# Mutating a minibinder against a GNAT family N-acetyltransferase

The target is a GNAT family N-acetyltransferase from Methylobacteriaceae.

Target sequence: MTDPTPAMVSFEQALKAGYIKPRRCELDPELYAHYDEPHGVERWAFVRLDGTTVTAFVNAMPAEPVDGHGCLQLGCAVPAPFRRRGLATSTLKAAIAELRHRFGRSGIGIFYVEGIVNVENVASRRASERAISANPVEVTDRLSGLPALQYLLKVETSAPG

Starting binder: MSREEWAEEVLRRFKELLSELSKEFPEEREEFKKILENVKKLIEEEKLEHVEFIYMFLMMEYGDRRRR

Computed backbone of the complex, before any changes:
């Protein structure tokens, strides 16, 4: 899994410079979303903000489809001063809820979200267990060759939530 | 499903969606044409993750149209 911390820092720099203006999400009034293609790679960013300071960052990026349905790989970063306040878990949950809401309204009935987390990254594992799935699968991260856990959630947009 | 059948089905789905969007957003027709050409290229390259992401992106950005 690609560490999203550099993406978070770059996002914050662009925000402070006035190059991007994220839009408030519909479900969580403290969550903002932005679409862009940094370095030519598509992403949705979901952020919590204090002014122009990013206090939590989730990106949603292309992932291999699952069972014939689209899948988004989620990454999460929280700056050191804001850690240990549950922001990773709450921001992941809020981003997933917003995606479910918007995709359901647009007519997508099923999609997946995944997190691929290095086995040694305890904080990310805890957040992923709480926000995505309690039943991860052991995998080898294709990019690093290191042991990782895949957290996978089937999101049904028409199901009572 | 064979690769050729899959490619035909995905491309049909995109053509249908982009045709509908071009009617609803005529000012975006040239951009939608560019998107379709990019999707054809991505299908040829077997980059399914990007093809599905583009479909989800279009639904995210334009899906509210059906509710107005």
């Amino acid at each position: 899994m690609t560490d999203p911390t550099p993406a978070m820092v770059s996002f914050e720099q662009a925000l402070k410079a006035g190059y991007i203006k994220p839009r408030r999400c519909e479900l969580d009034p403290e969550l903002y979303a932005h679409y862009d293609e940094p370095h030519g790679v598509e992403r949705w960013a979901f952020v919590r903000l204090d002014g122009t300071t990013v206090t939590a960052f989730v990106n949603a990026m292309p992932a291999e489809p699952v069972d014939g349905h689209g899948c988004l790989q989620l990454g999460c970063a929280v700056p050191a001063p804001f850690r240990r306040r549950g922001l990773a878990t709450s921001t992941l949950k809020a981003a997933i809820a917003e995606l479910r809401h918007r995709f359901g309204r647009s007519g997508i009935g099923i999609f997946y979200v995944e997190g691929i987390v290095n086995v040694e990254n305890v904080a990310s594992r805890r957040a992923s267990e709480r926000a995505i799935s309690a039943n991860p699968v052991e995998v080898t991260d294709r990019l690093s060759g290191l042991p990782a856990l895949q957290y996978l959630l089937k999101v049904e947009t028409s199901a009572p939530g | 499903m064979s690769r050729e059948e899959w490619a035909e089905e995905v491309l049909r789905r995109f053509k249908e969606l982009l045709s509908e969007l071009s009617k609803e957003f005529p000012e975006e027709r040239e951009e939608f044409k560019k998107i379709l050409e990019n999707v054809k290229k991505l299908i040829e390259e077997e980059k399914l993750e990007h093809v599905e992401f583009i479909y989800m992106f279009l639904m995210m950005e334009y899906g509210d149209r059906r509710r107005r």

All structures and changes in binding described here were computed, not measured.

## Trial 1: Phe53 to Tyr

The starting binder was the template, the best design so far. Its Phe53, on helix 3, packed against target Tyr35, Glu42, Arg43, Trp44, Met61, Pro62 and Leu72. The consequence of mutating it to Tyr was greatly weakened predicted binding. No reliable complex emerged, but so enclosed a site may lack room for an added hydroxyl.

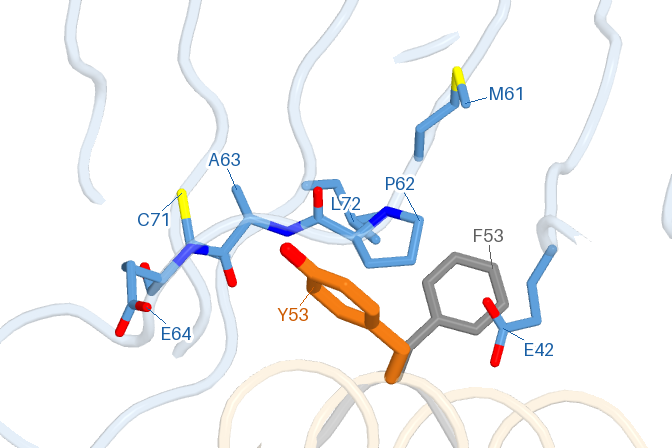
Phe53 to Tyr, overlaid on the template's pose near target Glu42, Met61, Pro62 and Leu72, with the old side chain gray, the new one orange and the target blue. Here and below, any dashes link polar atoms that lie close in one sampled model; the text counts only contacts that most of the models share.

## Trial 2: Leu48 to Phe and Glu52 to Asp

On the binder's helix 3, Leu48 touched target Pro65, and Glu52 touched Pro65 and Gly70. Changing them to Phe and Asp sharply reduced predicted binding. The binder could not be placed with confidence, and the effects of the bulkier ring and the shorter acid could not be separated.

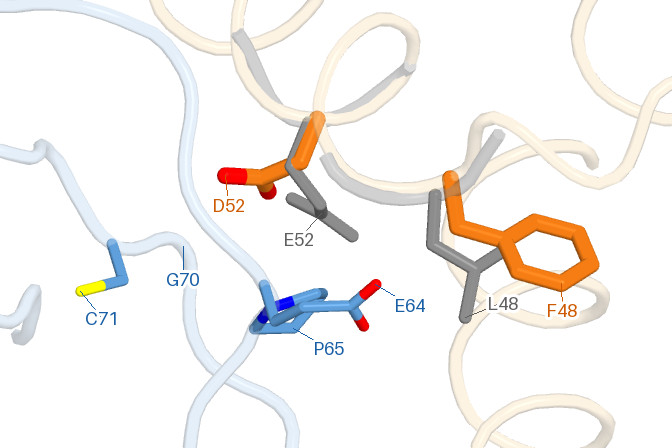
Leu48 to Phe and Glu52 to Asp, near target Glu64, Pro65 and Gly70.

## Trial 3: Glu52 to Phe

When binder Glu52, lying against the target loop at Pro65 and Gly70, was mutated to Phe, predicted binding went up. The ring kept both contacts and also reached target Gly68 and His69. Glycines leave the backbone exposed, offering a surface that a flat ring probably covered better than a carboxylate. This variant became the template.

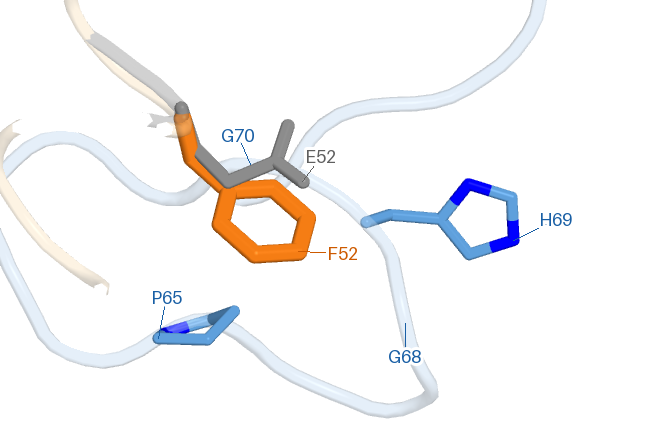
Glu52 to Phe, with target Pro65, Gly68, His69 and Gly70.

## Trial 4: Glu49 to Gln and Met59 to Lys

Binder Glu49 touched target Pro62 and Ala63, close to the like charge of Glu64. Further along helix 3, Met59 lay against target Ser106, Gly107 and Ile108. With Gln and Lys introduced, the modelled complex was tighter.

Both residues retained their predecessors' contacts, the charge pairing with Glu64 disappeared, and binder Arg67 gained a hydrogen bond to the backbone of target Arg105. Reduced repulsion may have helped, but neither mutation was tested alone. Both were carried forward.

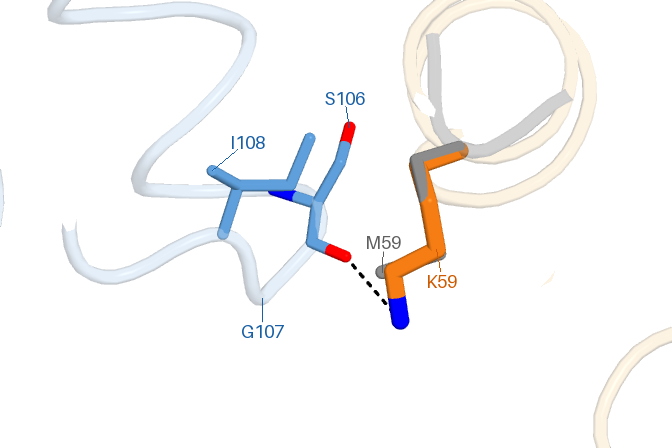
Met59 to Lys, with target Ser106, Gly107 and Ile108.

## Trial 5: Phe57 to Met

Binder Phe57, on helix 3, rested on the target's strand residues Tyr35 and Trp44. Replacing it with Met resulted in far weaker predicted binding. With no trustworthy pose, the cause was uncertain, though a flexible chain may have been a poor substitute for a ring against two aromatic partners.

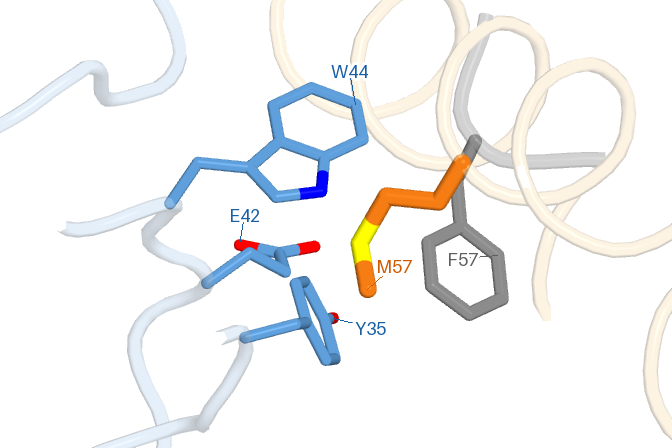
Phe57 to Met, overlaid on the template's pose near target Tyr35, Glu42 and Trp44.

## Trial 6: Phe53 to Met

Binder Phe53 occupied the site lined by target Tyr35, Trp44, Met61, Pro62 and Leu72. Mutation to Met greatly reduced computed binding. Met reached most of the same residues but missed Tyr35, and the binder shifted, taking its Leu48 and Phe52 off target Pro65. The site apparently needed the ring's shape as well as its hydrophobicity.

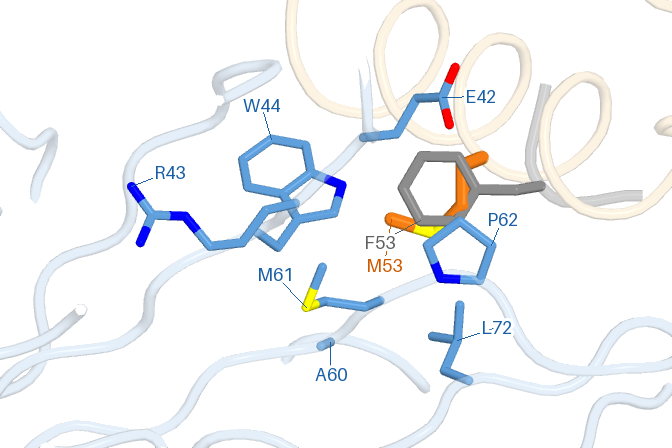
Phe53 to Met, among target Glu42, Trp44, Met61, Pro62 and Leu72.

## Trial 7: Met56 to Ala

Binder Met56 extended from helix 3 to target Gly70, Leu72, Phe103, Ile108 and Phe111. When it was shortened to Ala, predicted binding fell steeply. Ala touched only Phe103, and binder Phe52 lost most of its loop contacts. A methyl group probably left this hydrophobic pocket largely empty.

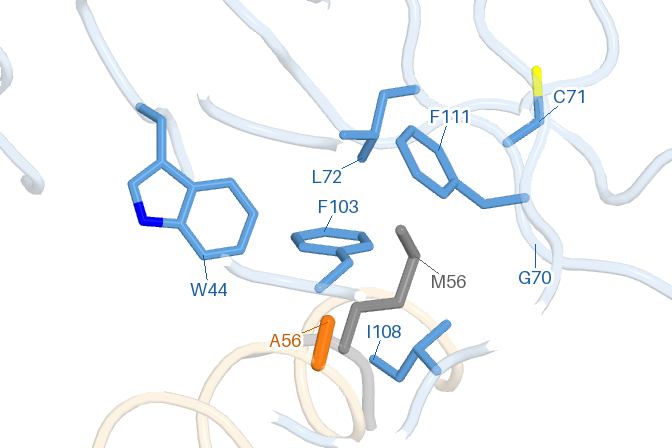
Met56 to Ala, among target Leu72, Phe103, Ile108 and Phe111.

## Trial 8: Lys59 to Ser

Binder Lys59 packed against target Ser106, Gly107 and Ile108, and its backbone hydrogen-bonded to Ser106. With Ser in its place, the complex was predicted to be about as tight as before.

The binder shifted, and Ser59 hydrogen-bonded to target Ser106 and, through its backbone, to Arg102. Binder Phe52 lost loop contacts while Trp6 and Arg13 gained some, so the changes may have cancelled. The template kept Lys.

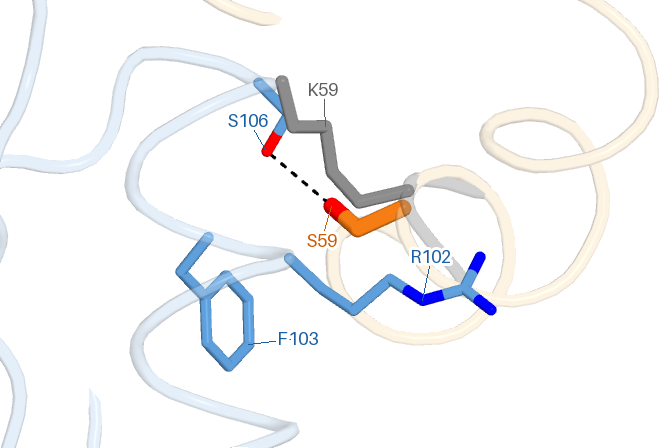
Lys59 to Ser, with the old binder overlaid on the new pose near target Arg102, Phe103 and Ser106.

## Trial 9: Met56 to Trp

Binder Met56 sat in the pocket formed by target Leu72, Phe103, Ile108 and Phe111. The consequence of substituting Trp was weakened predicted binding. Trp kept every contact and added target Cys71, but binder Phe53 lost Met61, Phe57 lost Trp44, and Lys59 lost its backbone hydrogen bond. The large ring probably filled the pocket at its neighbors' expense.

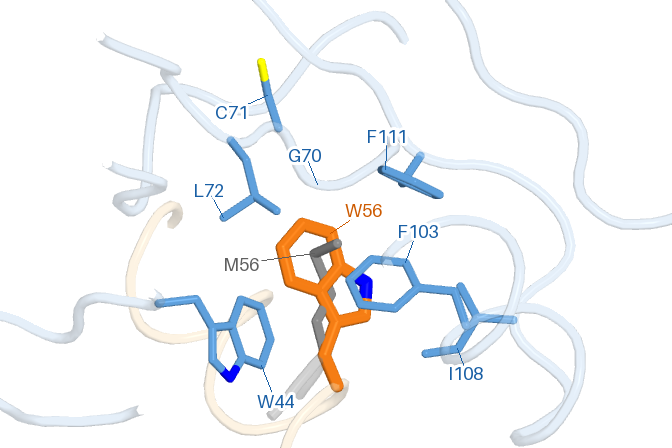
Met56 to Trp, with target Cys71, Leu72, Phe103, Ile108 and Phe111.

## Trial 10: Trp6 to Asn and Phe53 to Gln

Binder Trp6, on helix 1, lay against target Pro65, Asp67 and Gly68, while Phe53 filled its site beside Trp44 and Leu72. Changing them to Asn and Gln cut predicted binding severely.

Asn6 traded packing for a hydrogen bond to the backbone of target Gly68, and Gln53 touched only Glu42 and Pro62. Lost nonpolar contact was the likely cause, although each mutation's share was unknown.

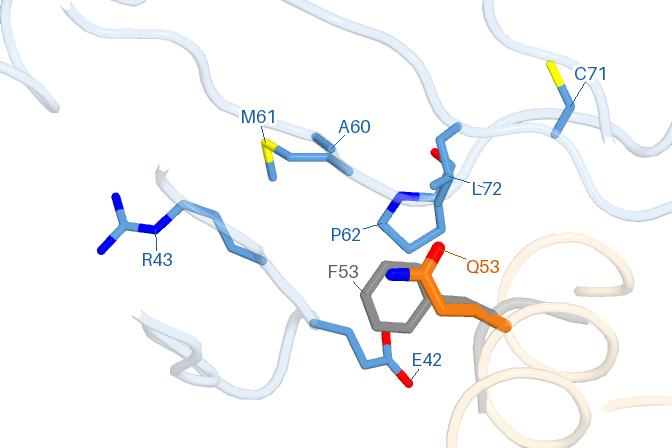
Phe53 to Gln, near target Glu42, Met61, Pro62 and Leu72.

## Trial 11: Met60 to Ile

Binder Met60, on helix 3, packed against target Trp44, Arg102 and Phe103. On mutation to Ile, predicted binding rose. The contacts did not explain this: Ile had the same partners, and binder Asp64 lost a salt bridge to target Arg102. A less flexible side chain may have cost less to immobilize. Ile60 joined the template.

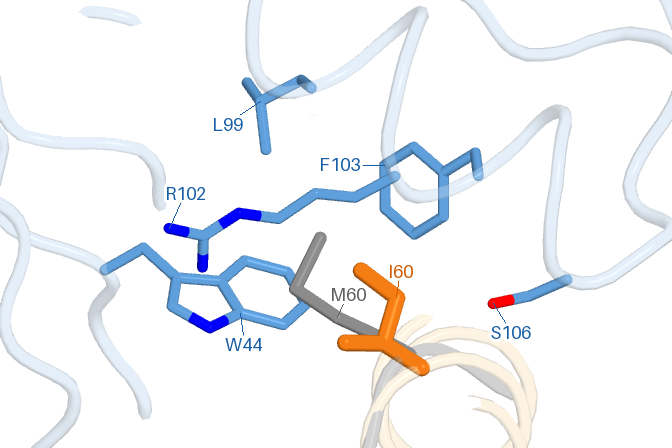
Met60 to Ile, with target Trp44, Arg102 and Phe103.

## Trial 12: Leu48 to Met and Lys59 to Glu

Binder Leu48 rested on target Pro65, while Lys59 packed against Ser106 and Ile108 and hydrogen-bonded to Ser106. When Met and Glu were introduced, the modelled complex was far weaker. Met48 only grazed Pro65, and Glu59 lost the hydrogen bonds and the Ile108 contact. Either loss could have been responsible, so the template was retained.

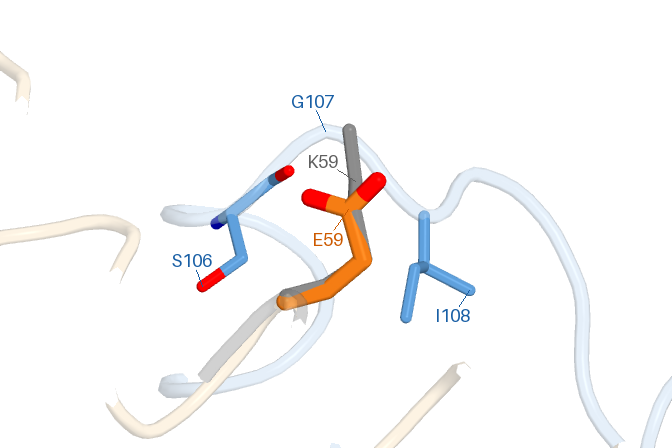
Lys59 to Glu, near target Ser106, Gly107 and Ile108.

## Trial 13: Gln49 to Asp

Binder Gln49 touched target Pro62 and Ala63. Mutation to Asp left predicted binding essentially preserved. Asp made the same contacts, suggesting that this position tolerated a short acid and that negative charge here was not in itself costly. Gln stayed in the template.

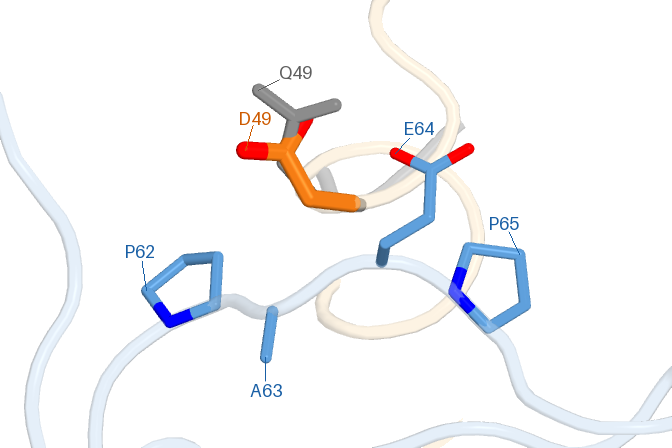
Gln49 to Asp, near target Pro62, Ala63 and Glu64.

## Trial 14: Leu48 to Thr

Binder Leu48 lay against target Pro65. Substituting Thr greatly reduced computed binding. Thr still touched Pro65 and added a hydrogen bond to target Glu64, but binder Arg3 lost its salt bridge to Glu64, Trp6 lost Asp67, and Met56 lost Phe111. Leucine's shape may have helped seat helices 1 and 3 against the target.

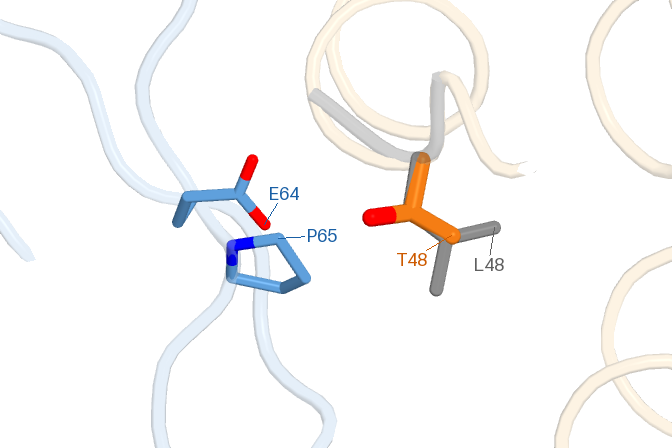
Leu48 to Thr, with target Glu64 and Pro65.

## Trial 15: Lys59 to Leu

Binder Lys59 touched target Ile108 and hydrogen-bonded to Ser106. When it became Leu, predicted binding dropped sharply. Leu packed against target Phe103 and Ser106 without hydrogen bonds, and the binder shifted, pulling Phe52 off target Pro65 and Gly68. Since Met and Ser had been accommodated, Leu's branched bulk was a likelier cause than the missing charge.

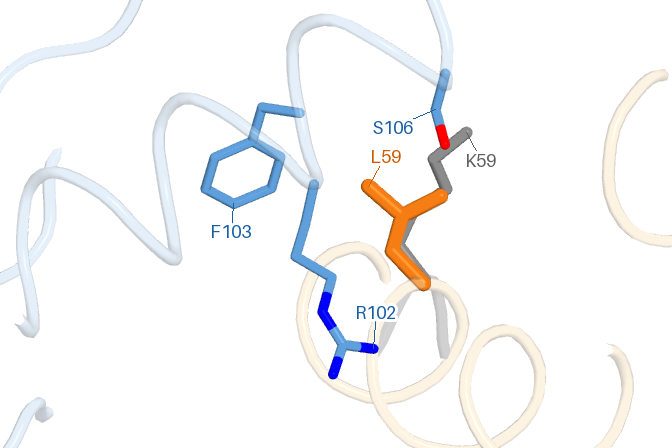
Lys59 to Leu, with the old binder overlaid on the new pose near target Arg102, Phe103 and Ser106.

## Trial 16: Gly63 to Asp

Binder Gly63, late in helix 3, made only marginal contact with target Ser106. With Asp introduced, the predicted complex was tighter.

Asp63 packed against target Arg105 and Ser106 and formed a salt bridge with Arg105. Binder Asp64 regained its bridge to Arg102, although Lys59 lost its backbone hydrogen bond. The acid probably complemented the two arginines on this target helix, and it was kept.

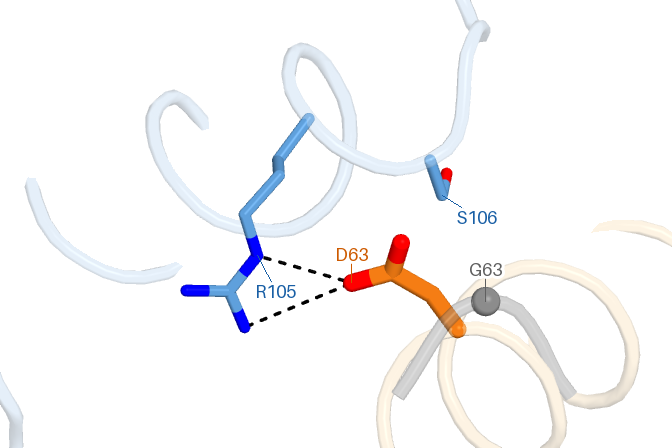
Gly63 to Asp, with target Arg105 and Ser106.

## What the predictions favor

The best design combined Glu49 to Gln, Glu52 to Phe, Met59 to Lys, Met60 to Ile and Gly63 to Asp. It was predicted to bind far better than the starting binder, with a confidently modelled interface.

Final binder: MSREEWAEEVLRRFKELLSELSKEFPEEREEFKKILENVKKLIEEEKLQHVFFIYMFLKIEYDDRRRR

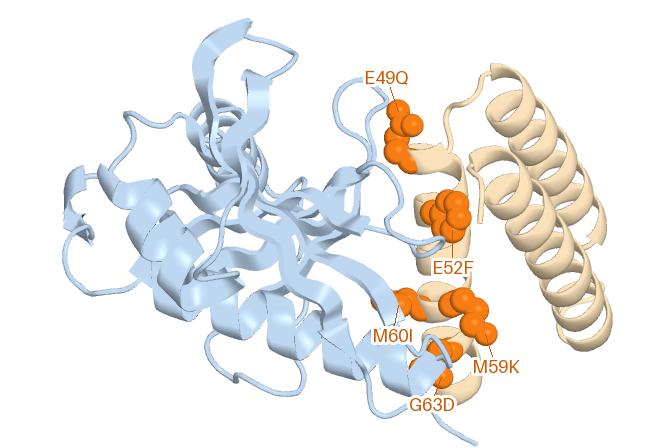
The final complex, with the target pale blue, the binder pale orange and the mutated side chains as orange spheres.

The predictions favored a nonpolar face on the binder's helix 3. Phe53 and Phe57 suited the strands around target Tyr35 and Trp44, the medium-sized Met56 suited the pocket at Leu72 and Phe111, and Ile60 suited the surface at Arg102 and Phe103. Binder Leu48 and Phe52, alongside Trp6, covered the target loop from Pro65 to Gly70.

Polar residues fitted the edges. Binder Asp63 and Asp64 paired with target Arg105 and Arg102, position 49 accepted Gln or Asp, and position 59 accepted Lys or Ser.

The models argued against replacing the binder's Phe53 or Phe57, making position 56 much smaller or larger, and placing Thr at 48 or Leu at 59. An added contact or hydrogen bond tended not to pay when it disturbed the surrounding packing.